The target is a bacterial 7,8-dihydroneopterin aldolase.

Target sequence: MVGQIERDTDRIYIRDLLVQGIIGVNDDERDTAQDILVNVALEVDARRAGASDEIHDAVDYGAVARELVAYTRGARHLLVEKLATELARLCLGHRGVSRATVRVEKPQALSLARSAGVEITRTRDDFPTAGAEDDRACKPRGD

Starting binder sequence: GKLMELNVRVVPEDENNVYVIDLEFDDGSAVTFVIIKPKGEPFKDDGRVSVGPFKKGIITDEEITFKEFLKELKEYLKNA

The predicted pose of the binder on its target:
Amino acid sequence: MVGQIERDTDRIYIRDLLVQGIIGVNDDERDTAQDILVNVALEVDARRAGASDEIHDAVDYGAVARELVAYTRGARHLLVEKLATELARLCLGHRGVSRATVRVEKPQALSLARSAGVEITRTRDDFPTAGAEDDRACKPRGD
Amino acid sequence: GKLMELNVRVVPEDENNVYVIDLEFDDGSAVTFVIIKPKGEPFKDDGRVSVGPFKKGIITDEEITFKEFLKELKEYLKNA
């Protein structure tokens, strides 16, 4: 549901991560790395870190960036949509990130365009695990 | 630098488990390793491990084998 409900939130940006990796459906793409351009915006509540000036109150965007780079290097997905989805999942694994917007671009995809790509926005609700509802049944301990 | 923190996180995908191994050192440096491994299969010595150190404006392209990763990890742990 793109853009349906959005309140003002603070955002952390990681801009223009340029990573060499395997992406695309064409035969010449399956074994030859190409440029993959990644941009993310992480919705956070920066008020506590802004008040405290304490590192542990902030989202560690350095760690996020290292994960995005490492994943993109090692993933070999066919679709930019799949890559963007998995990058968003990684972002949302960081405490304090409530929403992730991920843009994945292929700068060499179209000769007459600067790039082709996808931009998606996800929350944790977009990533229910198969059997996530079953995990509660396996551990039915009360408080 | 000496190892100050080791964090391991497993992110399940549909067909794979993604292992995210993050190391932070006392000199402020850090390195992240990612292993994308099919569910139900063992780790293999020649399996791919992606390395994603981040430097502003510089992206290092590095991939090592799982055997090499284990050797590196053991050395970091000896020096912790």

Every structure and outcome described here is a prediction from a structural model, plausible but never measured.

## Positions 11 and 52

How's binding affected by V11L and G52N? Very negatively, the model predicts, and it finds no reliable bound arrangement. In the parent sequence, binder Val11 rests against target Arg89 and Leu90, while binder Gly52 grazes a target helix. Asparagine may be too large for that close approach, although the two swaps aren't separated here.

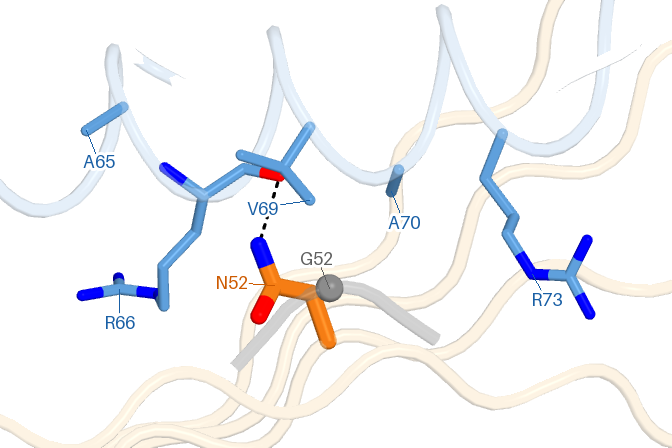
G52N near target Arg66, Val69, Ala70 and Arg73, with the old residue in gray, the new in orange and the target's in blue. In every panel, a dashed line is a polar contact in that particular model; the text counts only contacts that most of the models share.

## A charge at 11

What's the verdict on V11E alone: tighter, looser or the same? Far looser, by prediction, with no convincing complex. A glutamate might seem a good partner for target Arg89, but the valine it replaces also covers target Leu90. Burying a charge against that leucine is probably costly.

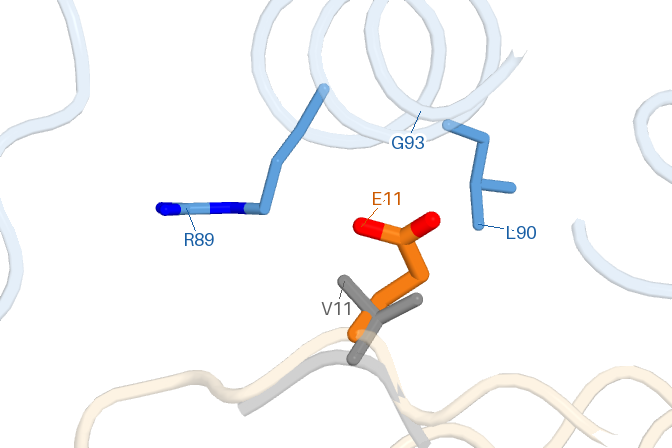
V11E, overlaid on the parent's pose, beside target Arg89, Leu90 and Gly93.

## Positions 11, 32 and 34

Is binding impaired by V11Y, T32Q and V34K? Yes, severely in the model, which can no longer place the binder with confidence. Binder Thr32 normally hydrogen-bonds to target Arg66, and binder Val34 lies against target Ala70 and Tyr71. All three swaps enlarge a compact contact residue, so crowding is a reasonable guess.

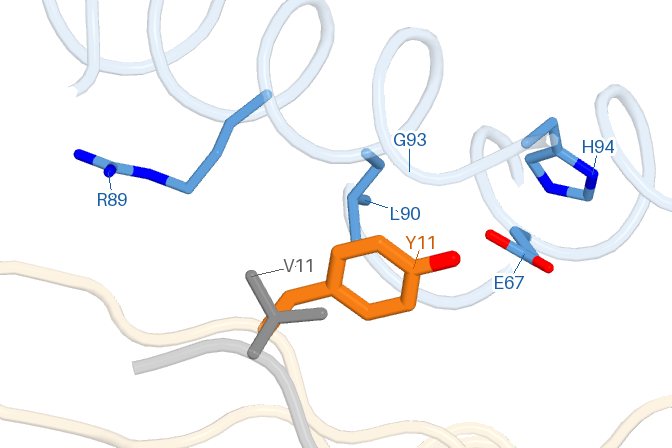
V11Y, overlaid on the parent's pose, among target Glu67, Arg89, Leu90 and His94.

## Positions 20, 50 and 52

How do V20K, S50T and G52Q affect predicted binding? Very negatively, leaving no dependable pose. Binder Val20 touches target Glu67, so lysine looks attractive, but a nearby opposite charge doesn't guarantee room for a salt bridge. The other swaps add bulk near target Ala70, and any of the three could be responsible.

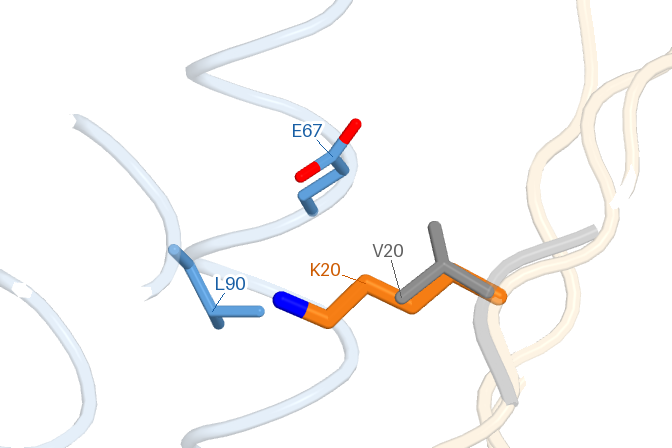
V20K, superimposed on the parent's pose, with target Glu67 and Leu90.

## Replacing three acids

Tighter, looser or the same with E13M, D22N and D61S? About the same, as computed, so the parent sequence stays. Binder Met13 gives up a hydrogen bond to target Tyr71 but extends its packing to Arg89 and Leu90. Binder Asn22 trades a salt bridge with target Arg66 for a hydrogen bond to Glu67, and binder Ser61 makes no lasting contact. Gains and losses may simply cancel.

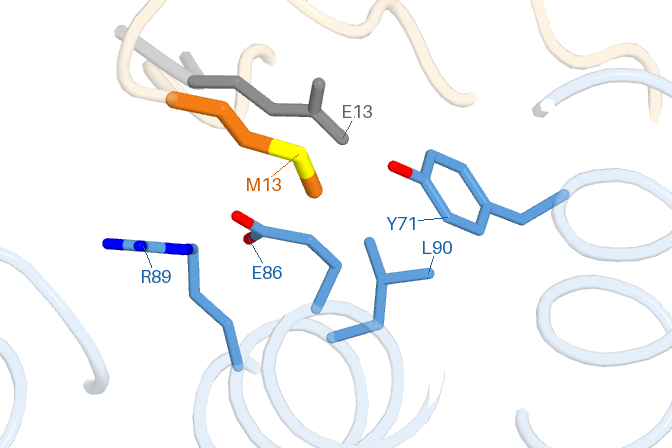
E13M with target Tyr71, Glu86, Arg89 and Leu90.

## Positions 11 and 22

Do V11M and D22N impair binding? No, predicted binding is roughly preserved, though neither swap is kept. Binder Met11 covers target Arg89 and Leu90 as valine does, and binder Asn22 again bonds to target Glu67. Position 11 can evidently take a longer side chain, perhaps because this one is flexible and nonpolar.

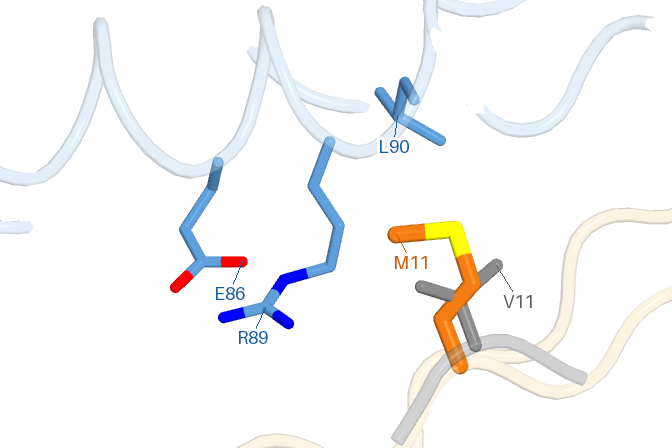
V11M beside target Glu86, Arg89 and Leu90.

## An amide at 13

How's binding affected by E13Q? It isn't, really, according to the model, and the parent sequence stands. Binder Glu13 sits near the like charge of target Glu86; glutamine hydrogen-bonds to that acid while keeping the bond to target Tyr71. Meanwhile, binder Arg9 moves a hydrogen bond from the target's Leu90 backbone to His94. The contacts don't say why the friendlier chemistry brings no net gain.

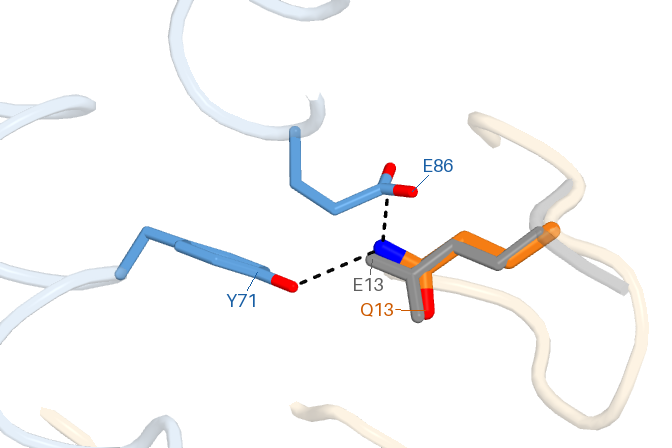
E13Q with target Tyr71 and Glu86.

## Positions 13 and 61

Your verdict on E13K with D61V: tighter, looser or the same? Much looser in the prediction, with no trustworthy complex. Lysine could in principle pair with target Glu86, and binder Asp61 has no steady contact to lose, so the parent's contacts offer little explanation. Neither swap can be blamed alone.

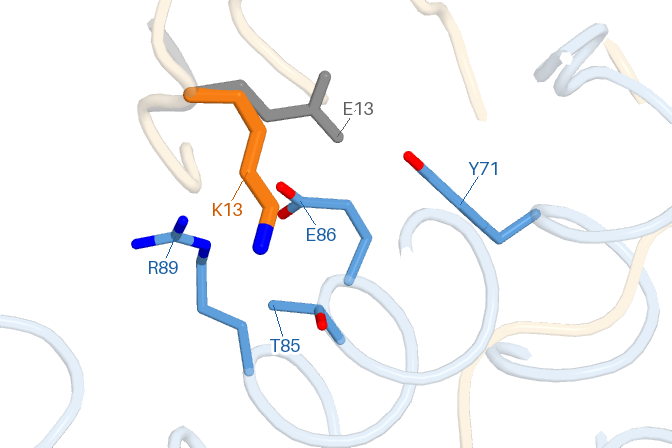
E13K, overlaid on the parent's pose, near target Tyr71, Thr85, Glu86 and Arg89.

## Positions 32 and 54

Is binding impaired by T32R and F54M? Yes, predicted binding suffers greatly, and no clear pose emerges. Binder Thr32 fits against target Arg66 and Glu67, whereas binder Phe54 has no persistent contact. A long, positive side chain beside target Arg66 is the likelier culprit, though losing the phenylalanine could disturb the binder's own fold.

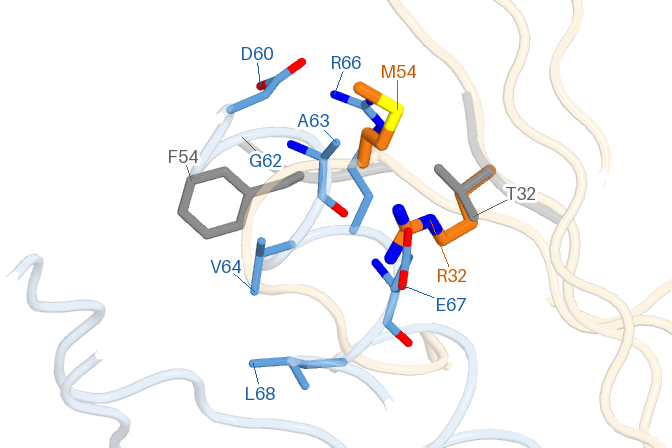
T32R and F54M, superimposed on the parent's pose, near target Asp60, Ala63, Arg66 and Glu67.

## Positions 34, 52 and 60

How's binding affected by V34I, G52A and T60E? Positively, the model predicts, and this mutant becomes the parent sequence. Binder Ile34 keeps its contacts with target Ala70 and Tyr71 and also reaches Glu67. Binder Ala52 settles against target Arg66, Val69 and Ala70, which glycine only brushes. Binder Glu60 makes no steady contact. One extra carbon each at 34 and 52 plausibly fills small gaps, but no swap is tested alone.

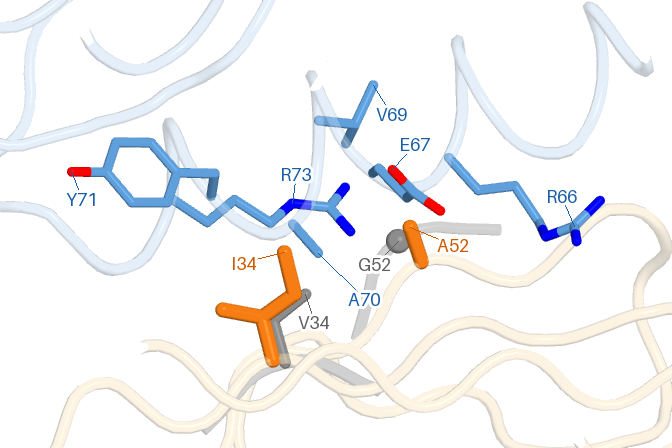
V34I and G52A against target Arg66, Glu67, Val69, Ala70 and Tyr71.

## Revisiting position 13

Does E13Q make this new parent sequence tighter, looser or the same? Tighter, by prediction, and the swap is kept. As before, binder Gln13 removes a repulsion and hydrogen-bonds to target Tyr71 and Glu86. This time binder Glu24 and Phe54 also engage target Arg66, and binder Ile59 meets target Ala65, although some contacts with target Arg73 disappear. The local bonds match the earlier attempt, so the swap's value seems to depend on how the rest of the binder sits.

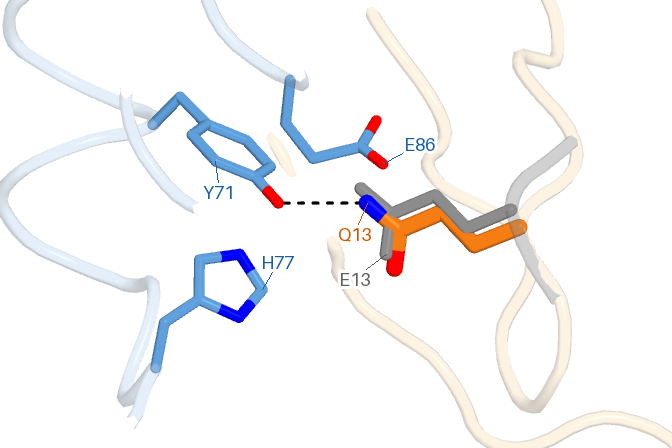
E13Q among target Tyr71, His77 and Glu86.

## Positions 22 and 30

Do D22P and A30V impair binding? Yes, modelled binding weakens. Binder Val30 touches target Arg66 just as alanine does, but that arginine loses its salt bridges to binder Asp22 and Glu24. Since asparagine at 22 is tolerated without a bridge, proline itself may be the trouble: it lacks the backbone hydrogen that helps strands pair.

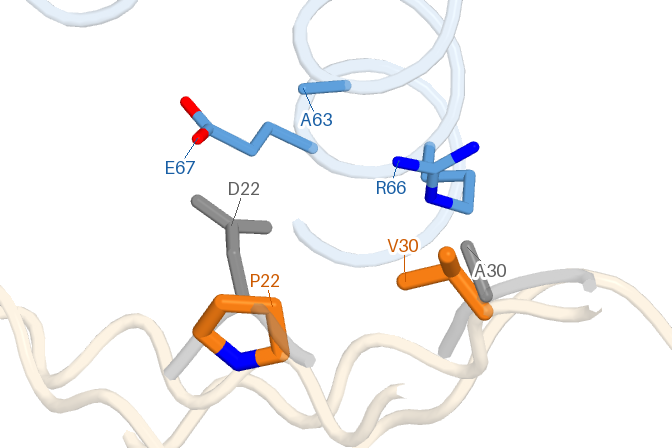
D22P and A30V near target Ala63, Arg66 and Glu67.

## Positions 50 and 61

How do S50A and D61S affect predicted binding? Positively, and both join the parent sequence. Binder Ala50 gives up serine's hydrogen bonds to the target backbone but stays against target Ala70. Binder Asp61, by now salt-bridged to target Arg73, becomes a serine that holds that arginine through both backbone and side chain. Binder Glu63 also gains a salt bridge to target Arg76. D61S appears earlier in a neutral mutant, so the benefit may come from S50A or from the changed surroundings.

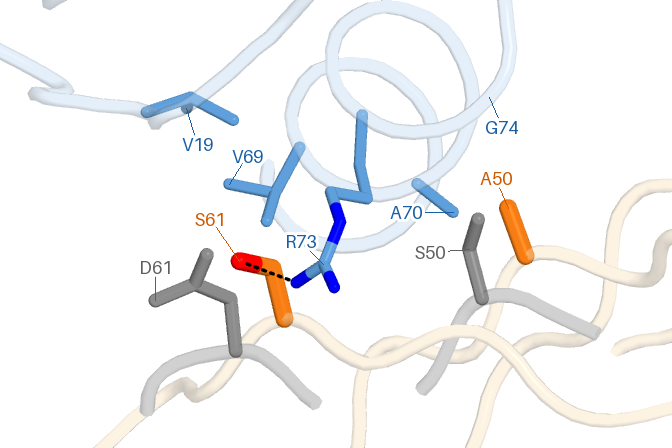
D61S and S50A with target Val69, Ala70, Arg73 and Gly74.

## Positions 34 and 62

What's the verdict on I34Y and E62L: tighter, looser or the same? Far looser, as computed, with no credible bound position. Binder Glu62 only skims target Arg73, but binder Ile34 nestles among target Glu67, Ala70 and Tyr71. A space that accepts valine or isoleucine may well be too small for tyrosine.

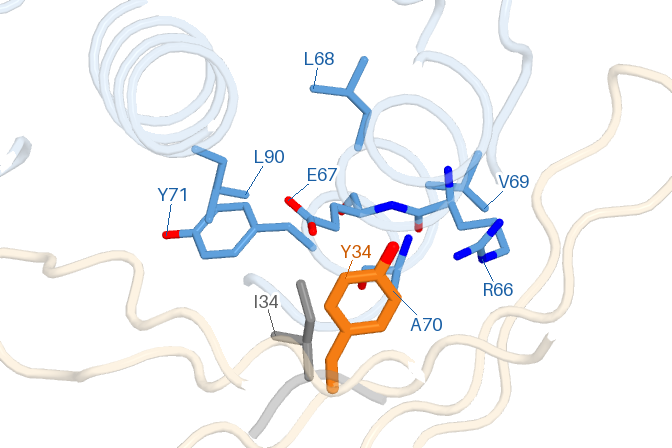
I34Y, overlaid on the parent's pose, among target Glu67, Ala70, Tyr71 and Leu90.

## Positions 8 and 32

Is binding impaired by V8I and T32S? No, it's predicted to hold about level, and the parent sequence stays. Binder position 8 has no lasting contact either way. Binder Ser32 loses its packing against target Glu67 but keeps the hydrogen bond to Arg66, suggesting that a small hydroxyl side chain is enough. The salt bridge from binder Asp22 to target Arg66 also goes, without evident cost.

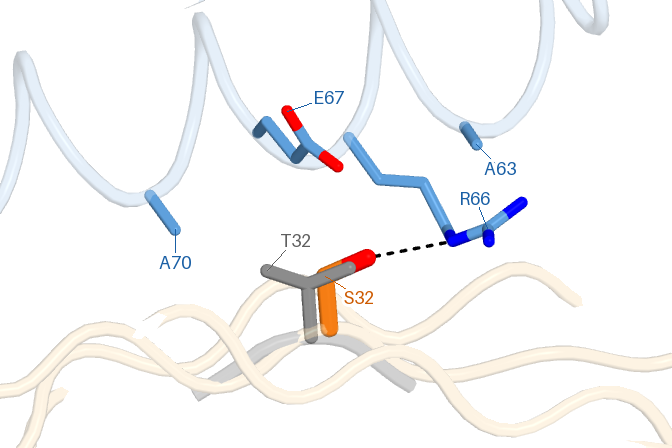
T32S beside target Ala63, Arg66, Glu67 and Ala70.

## Positions 5, 13 and 20

How's binding affected by E5S, Q13F and V20I? Negatively, in the model. Binder Phe13 leans on target Glu86 and Arg89 but cannot make glutamine's hydrogen bonds. Binder Ile20 adds contact with target Leu90, and binder position 5 remains uninvolved. Losing touch with target Tyr71 may matter, since the tolerated methionine at 13 still reaches it.

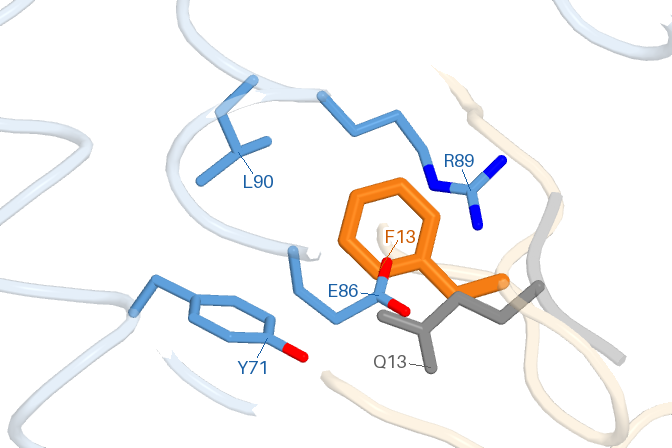
Q13F with target Tyr71, Glu86, Arg89 and Leu90.

## Positions 18, 24 and 54

Tighter, looser or the same with V18L, E24A and F54I? Much looser, the model says. Binder Leu18 and Ile54 keep their target partners, Tyr71 and Arg66 respectively. However, binder Ala24 cannot form a salt bridge to target Arg66, and binder Ile36 slips from target Tyr71 and Ala75 onto Gly74. Either loss could contribute, and the second shows how swaps can disturb an unchanged residue.

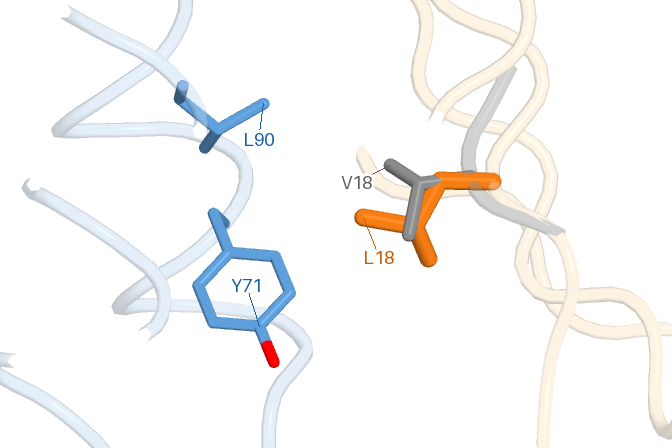
V18L next to target Tyr71 and Leu90.

## Positions 12, 32 and 61

Do P12L, T32W and S61Y impair binding? Yes, drastically by prediction, leaving no reliable complex. Large rings replace binder Thr32 and Ser61, small residues that hydrogen-bond to target Arg66 and Arg73 respectively. Crowding seems likely, though replacing binder Pro12 might also alter the backbone.

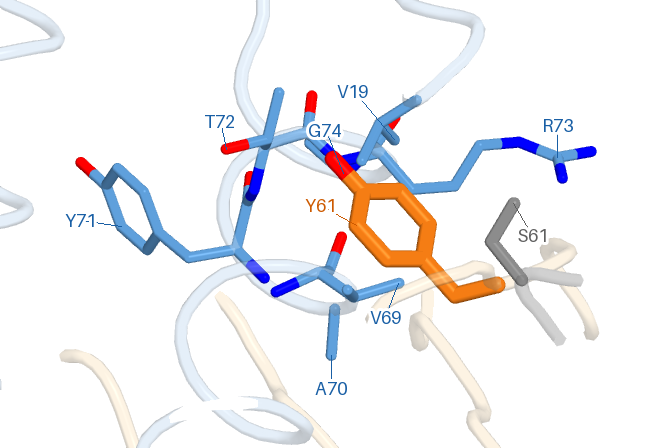
S61Y, superimposed on the parent's pose, near target Val19, Val69 and Arg73.

## Positions 13, 24 and 61

How do Q13F, E24D and S61V affect predicted binding? Negatively, so none is kept. Binder Asp24 preserves the salt bridge to target Arg66, but binder Phe13 and Val61 offer only packing where the parent has hydrogen bonds. The binder also shifts, lifting its Ala52 off target Val69 and Ala70. Those hydrogen bonds may help to hold it in position.

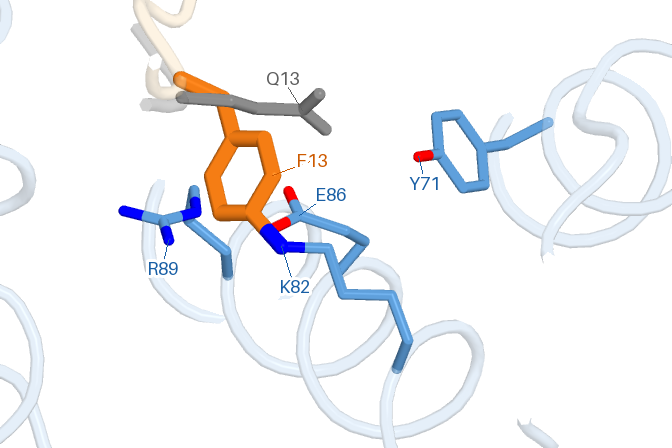
Q13F among target Tyr71, Lys82, Glu86 and Arg89.

## What does this target want?

The best design is the mutant that adds S50A and D61S to V34I, G52A, T60E and E13Q. Its predicted binding is far better than the starting binder's, and the model is confident of its interface.

Final binder sequence: GKLMELNVRVVPQDENNVYVIDLEFDDGSAVTFIIIKPKGEPFKDDGRVAVAPFKKGIIESEEITFKEFLKELKEYLKNA

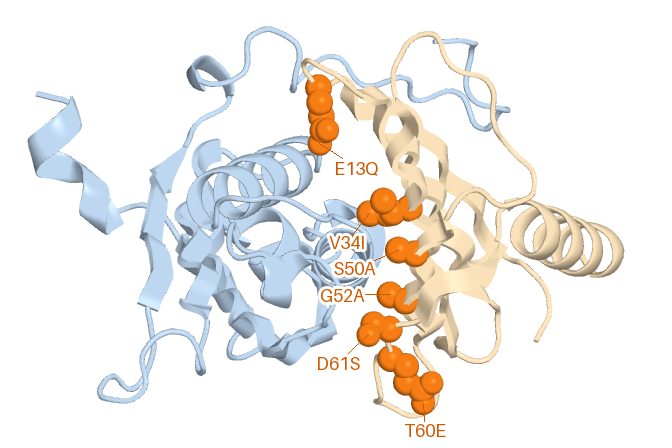
The whole final complex, with the target in pale blue, the binder in pale orange and side chains changed from the start as orange spheres.

The predictions favor a binder sheet with compact side chains lying against the target helix from Arg66 to Gly74. On the binder, that means isoleucine at 34, alanine at 50 and 52, and threonine or serine at 32. Binder Val18 and Ile36 cover target Tyr71, and valine or methionine at binder position 11 rests on target Arg89.

Around that center, they favor well-placed polar partners. Binder Gln13 bonds to target Tyr71 and Glu86, and binder Ser61 to target Arg73. Binder acids at 22 and 24 pair with target Arg66, though the bridge from 22 appears dispensable. Binder Arg9 and Glu63 add salt bridges to target Glu67 and Arg76 respectively.

What do they disfavor in the binder? Glutamate at 11 is the clearest case. The other warnings come from combined swaps and are less certain: long or aromatic residues at 32 and 34, amides at 52, proline at 22, alanine at 24, lysine or phenylalanine at 13, and valine or tyrosine at 61. Against this surface, the modelled gains come from small adjustments of size and polarity.